Student: The target is L-2,4-diaminobutyric acid acetyltransferase, and the site is a patch of loops and helices with several acidic residues. The binder is a nanobody.

Target sequence: MTAAQADLQIDRPRVADGAALWRIARDSEVLDLNSSYSYLLWCRDFAATSAVVRDGHGVPVGFITGYVRPDSPDTLLVWQVAVDGTYRGRGLAATLVDGLADRVARERGITILETTISPDNTASQRLFTSFAERRGARLEREVLFDTAVFPDGPHEPEVLYRIGPLSAGG

Starting nanobody: QVQLQESGGGLVQPGGSLRLSCIASGRTFGIISMGWFRQVPGKERTFVSGIRWRRGSTYYVNSVKGRFTISRDRAKNTVYLQMNSLKPEDTAVYYCAARSRLKYGAYWGQGTQVTVSS

Co-folded model of the target and the binder:
């Protein structure tokens, strides 16, 4: 950890962070932007399974949102990971994935991480493939949502990345 | 803000071909993908084919694979659907659609009728 990263703090999000999360997603140019309401709801209702990284003034500069799947309580679904453009290149996305996975494994007993990634999102593909490699975990892929199920315009398929078992001895 | 204009529909016999075109105008810089949906009266609009605007990767519903080909010309802001080996079940109104990173949902054209009948 460099001196600059020592000033960065990883917390649970709060409702007050929702506007910053929305802005980071909007500015990413690769993530679908969801309603501002959805980011507020994530910050309230899924704080325990989500994380933000903040600068020295407490302002969010990156986030990861997720939830433990209700019918598969061993599984954390990661919905979005994003880092403010001015903070890219510092490994923050990987830090967020690793930190959240460790925290939720400790607190909730998850052993599997899932996320969906479109074929054109090569950065996320590398992020989660590298996560699986570092954990020595199996990575399985399958199309979860084919193009035909999206009613609101042409959309690439969403490919499920299923990563596990995560090390419980962590 | 993005307007879509379809053309190329018509009446064709089974086994025939048609080429649909859709020109996008307005604020087109944010377009992520373009494609085609179709609708038969009394049924929901359904996906036919799409193309990633910058990368050019294509995707299709299974019932049209091997018969329909989507392509684009980015300089003309135009997407095309080449429809070969047409069948009566391809009869529908075909709608052009565009997704943009700047808008929730899609922009839609007015539709062009394709009728496959002997």

How should I read the results?

Tutor: Structures and outcomes alike are predictions, with no measured affinities behind them. Numbering is sequential along each chain, not an antibody scheme. Residues are the nanobody's unless marked as the target's, and the parent is the best design so far.

Student: What does S33M/R99Y/R101H do? S33 in CDR1 hydrogen-bonds to target P154. In CDR3, R99 salt-bridges target D32 and R101 touches target E29.

Tutor: It ranks lower, with no reliable binding pose. Losing the salt bridge may contribute, but the mutations aren't separated.

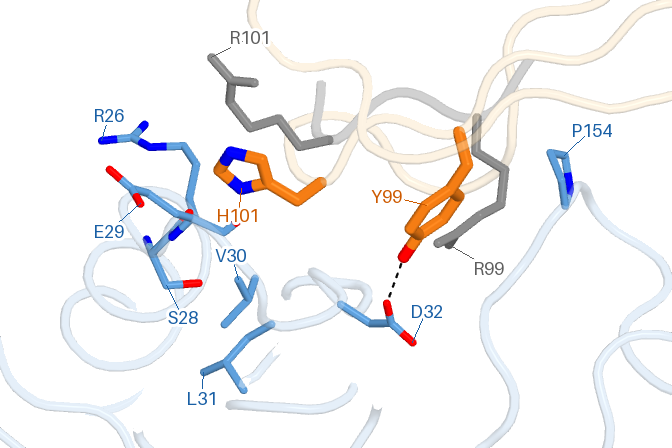
R99Y and R101H near target E29, D32 and P154, with old side chains gray, new ones orange and target residues blue. Each close-up shows one of several predicted models, with close polar atoms joined by dashes; the text counts only contacts that most of the models share.

Student: And R52K/S57V/A97F? In CDR2, R52 salt-bridges target D120 and S57 hydrogen-bonds to target E156. CDR3's A97 grazes target P154.

Tutor: Predicted affinity falls sharply. The binder can't be placed confidently, perhaps through lost polar contacts or crowding by phenylalanine.

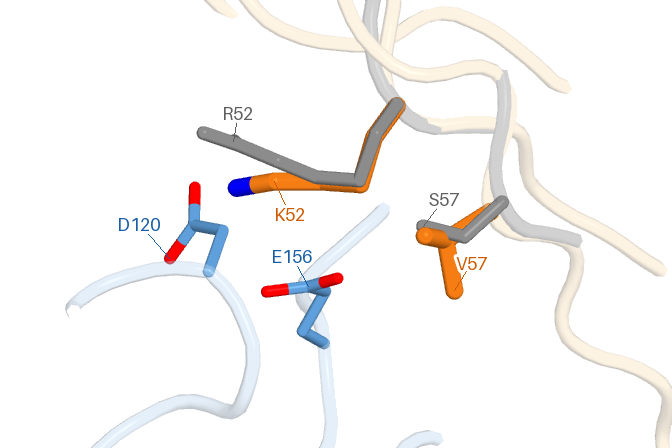
R52K and S57V, overlaid on the parent's pose, near target D120 and E156.

Student: M34 in CDR1 only brushes target P154. What about M34E?

Tutor: It ranks higher and becomes the parent. E34 is just as marginal a contact, but R101 gains hydrogen bonds to the target's A25 and R26 backbone and contact with its V30. The benefit may be indirect.

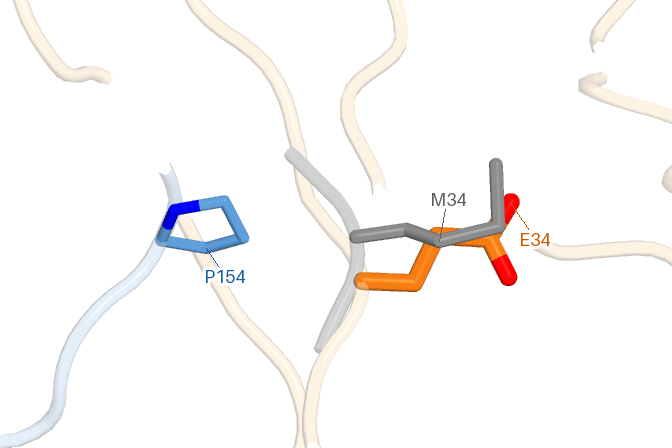
M34E beside target P154.

Student: And A106S, where CDR3 lightly touches target D152 and G153?

Tutor: It is predicted to be harmless, and the parent stays. Serine hydrogen-bonds to target D152's backbone, perhaps merely replacing a bond to water.

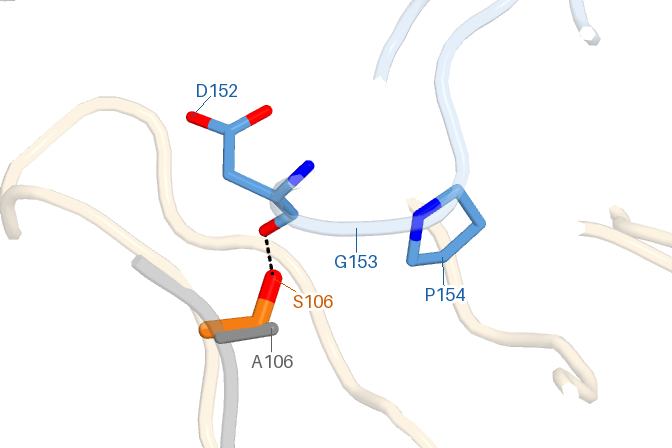
A106S near target D152, G153 and P154.

Student: What about R52H/Y59T/R99S? R52 pairs with target D120 and E156, and R99 with target D32. CDR2's Y59 lies against target T147 and P154 through E156.

Tutor: That is expected to hurt badly. No dependable pose emerges, plausibly because salt bridges and aromatic packing go together.

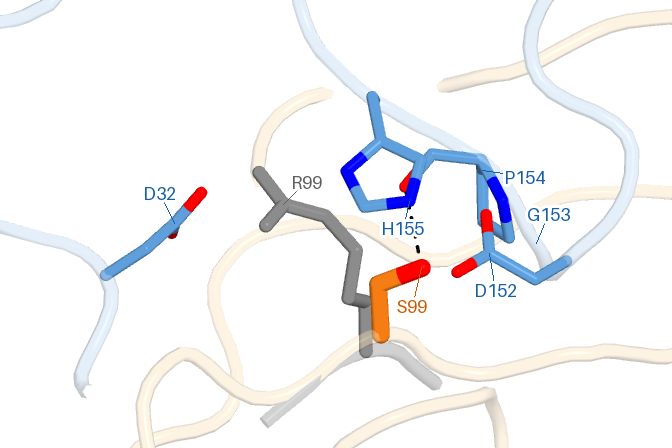
R99S near target D32, P154 and H155.

Student: Does A97W alone make anything of alanine's faint contact with target P154?

Tutor: It ranks far lower, and its placement is uncertain. Both variants with an aromatic here fare badly, suggesting there is little room.

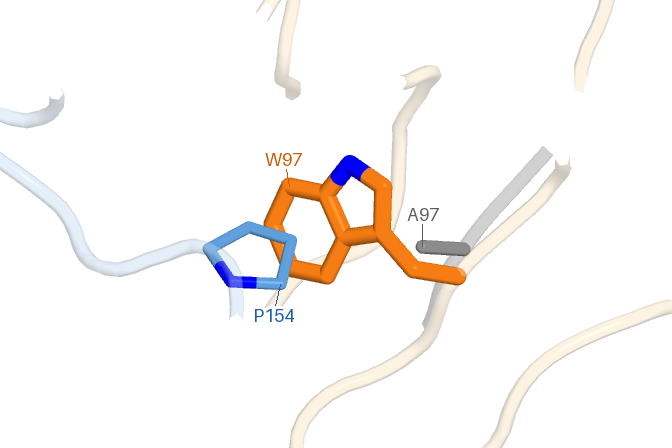
A97W beside target P154.

Student: S33 touches target P154 and bonds to its backbone. How does S33D fare?

Tutor: Predicted affinity rises, so it joins M34E in the parent. D33 keeps the packing without the hydrogen bond, while Y59 loses contact with target P154 and R99 with target G153. These contacts don't explain the gain.

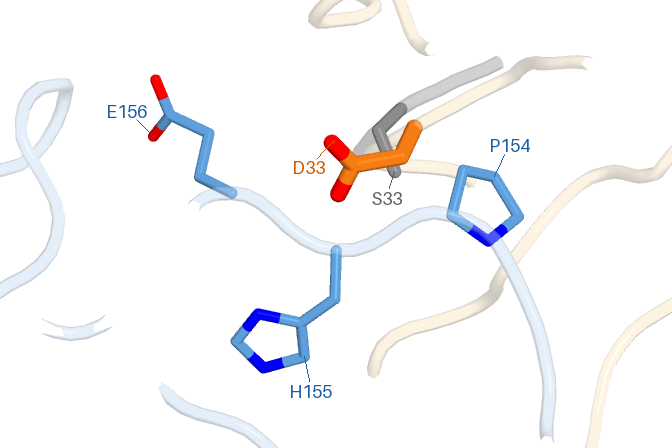
S33D near target P154, H155 and E156.

Student: And R55I, where a CDR2 arginine salt-bridges target D120?

Tutor: It is predicted to be harmful. Isoleucine scarcely reaches that aspartate, and the missing charge pair is the likely cost.

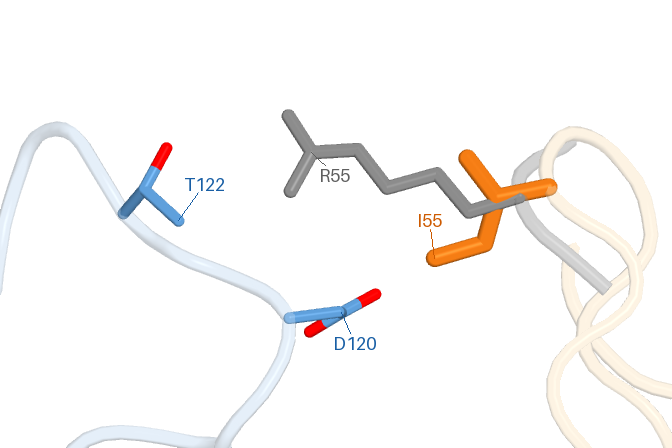
R55I near target D120 and T122.

Student: CDR3's Y104 rests against target N34 and S35, bonding to the latter's backbone. What does Y104R do?

Tutor: The ranking hardly moves, and the parent stays. Arginine makes no lasting target contact, while Y59 regains target P154. The tyrosine's contacts seem dispensable.

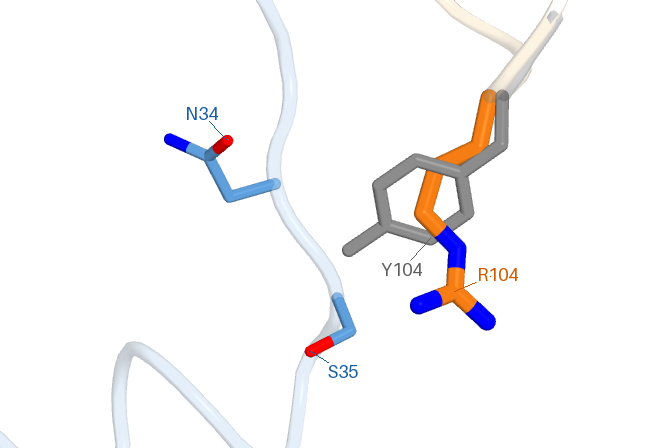
Y104R near target N34 and S35.

Student: Back at the salt bridge to target D120, what about R55K?

Tutor: Predicted affinity holds level, so it isn't adopted. Lysine keeps the bridge and adds a hydrogen bond to that aspartate's backbone. Y59 regains target P154, and Y104 stops packing against target S35. Set beside R55I, this suggests the positive charge matters.

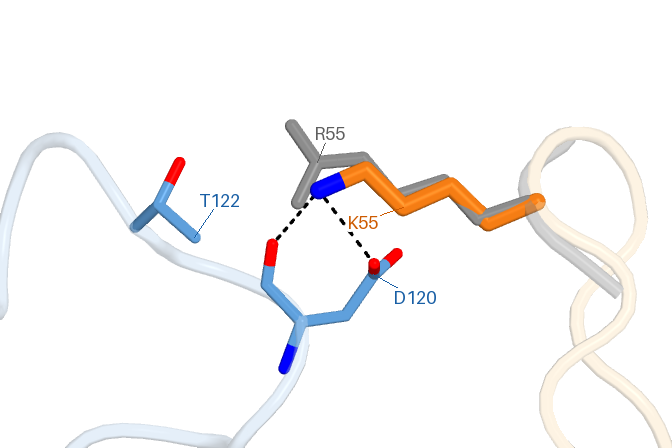
R55K near target D120 and T122.

Student: S57 now only skims target D120 and E156. And S57T?

Tutor: It ranks about the same, leaving the parent unchanged. Threonine stays equally peripheral, so its extra methyl apparently adds little.

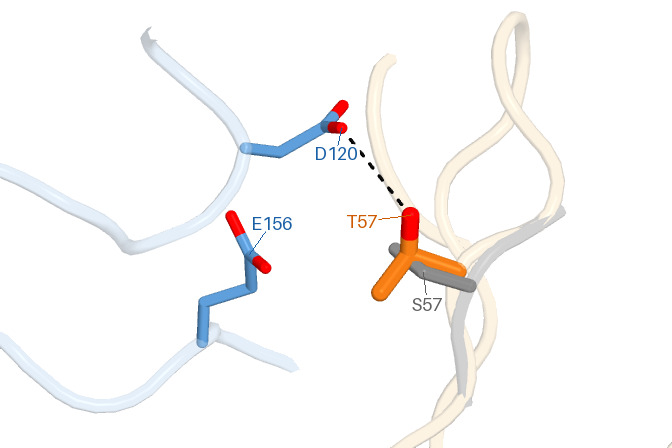
S57T near target D120 and E156.

Student: What about R99S alone? R99 salt-bridges target D32 and touches target P154 and H155.

Tutor: Predicted affinity falls. Serine retains packing and a backbone hydrogen bond at target P154, but loses target D32 and H155, while Y104 stops packing against target S35. Arginine's reach and charge probably let it span both loops.

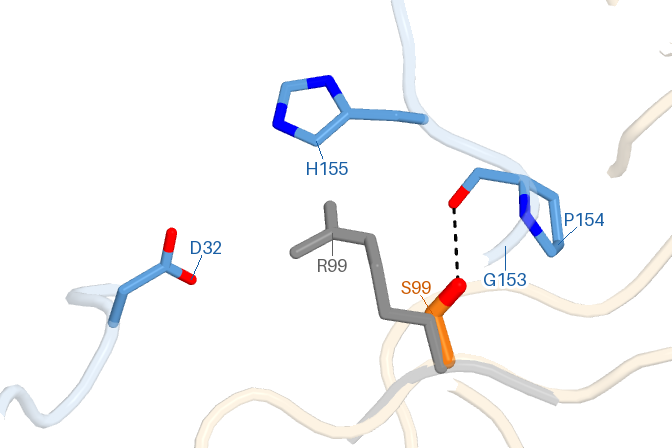
R99S near target D32, G153, P154 and H155.

Student: How about R55K/S100D/Y104N? R55 pairs with target D120, CDR3's S100 has no stable contact, and Y104 lies against target N34 and S35.

Tutor: This is expected to help, and all three enter the parent. K55 keeps the bridge and bonds to target D120's backbone, D100 has no steady partner, and N104 brushes target L33, N34 and D152. R55K alone is neutral, so the gain presumably involves the others or the combination, though the contacts don't show how.

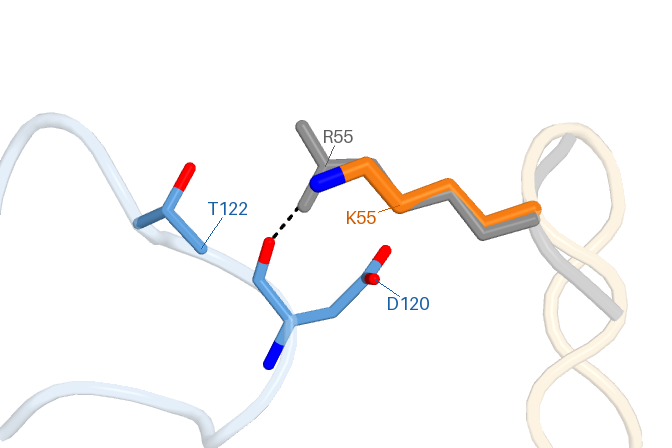
R55K beside target D120 and T122.

Student: And I32H/R54V/L102F? I32 in CDR1 grazes target D32, R54 in CDR2 grazes target E29, and L102 in CDR3 sits against target R26 and L33.

Tutor: The variant ranks far lower. H32 bonds to target V30's backbone, V54 has no steady contact, and F102 retains only target L33. Elsewhere, K55 loses its salt bridge, R99 its packing against target P154, and R101 its packing against target V30. The interface seems broadly disturbed, with no single mutation identifiable as the cause.

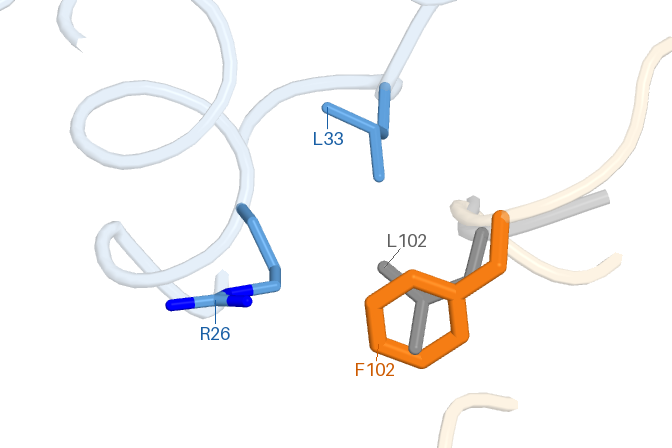
L102F near target R26 and L33.

Student: What does R101T do? R101 now hydrogen-bonds to target S28 and the backbone of target A25, R26, L31 and L33, and lies along target E29 through L31.

Tutor: Predicted affinity falls steeply, and no trustworthy pose remains. Threonine is probably too short to reproduce that network.

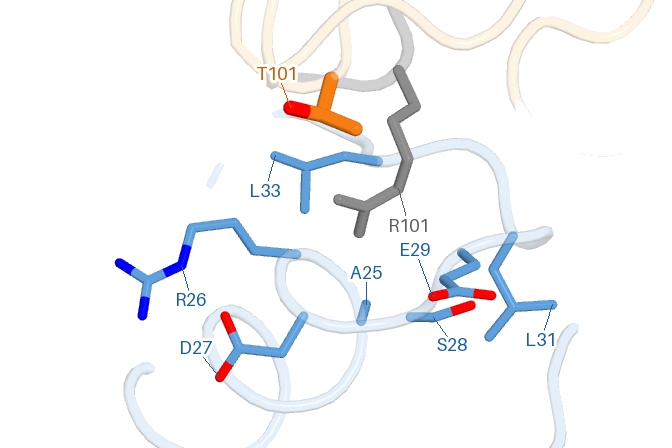
R101T near target A25, R26, S28, L31 and L33.

Student: And E34M/K55R/R101P? E34 brushes target P154, K55 pairs with target D120, and R101 holds that same network.

Tutor: It is predicted to be very harmful, with the binding geometry unresolved. Proline lacks both arginine's side-chain donors and a backbone NH, making it a plausible cause, though the two reversions come with it.

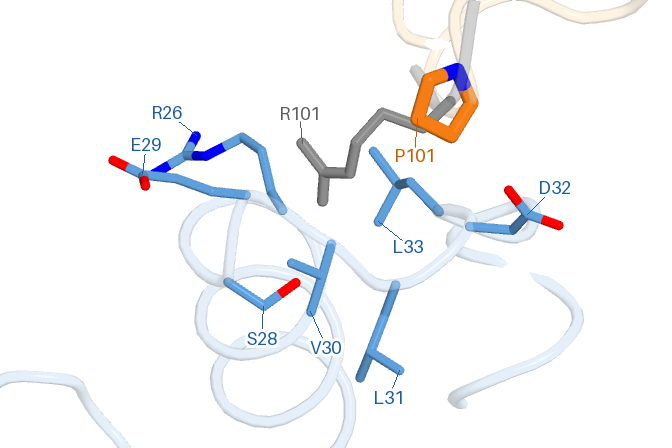
R101P, overlaid on the parent's pose, near target R26, S28, L31 and L33.

Student: F29 in CDR1 has no persistent target contact. What about F29E?

Tutor: It ranks higher and is kept. The glutamate has no steady contact either, and R101 stops packing against target L31, so the interface offers no clear explanation.

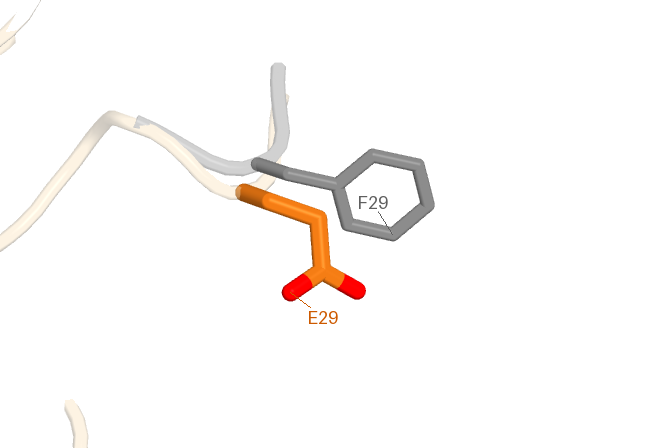
F29E, with no target residue close enough to draw.

Student: Which design is best overall?

Tutor: The one carrying F29E/S33D/M34E/R55K/S100D/Y104N. It ranks far above the start, and its predicted interface is confident.

Final nanobody: QVQLQESGGGLVQPGGSLRLSCIASGRTEGIIDEGWFRQVPGKERTFVSGIRWRKGSTYYVNSVKGRFTISRDRAKNTVYLQMNSLKPEDTAVYYCAARDRLKNGAYWGQGTQVTVSS

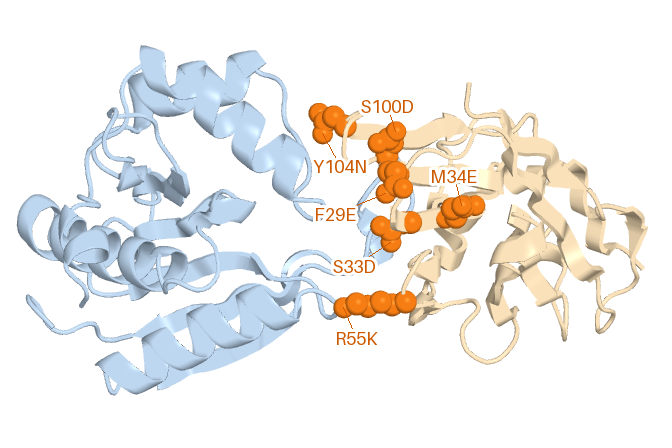
The final complex, with the target pale blue, the binder pale orange and side chains that differ from the start as orange spheres.

Student: So what does this target want from a binder?

Tutor: The predictions favor long, positive side chains facing its acids: R52 at target D120 and E156, lysine or arginine at 55 for target D120, and R99 at target D32. They strongly favor R101, whose donors reach the target's backbone, with L102 packed alongside.

Aromatics cover the target's stretch from T147 to E156: Y59 and framework F37, F47 and W108, though none is varied alone. Acidic residues at binder positions 29, 33 and 34 are also favored, without forming target salt bridges, so those gains may not transfer to other designs.

The predictions argue against bulk at 97, a hydrophobic replacement at 55, and short, uncharged side chains at 99 or 101.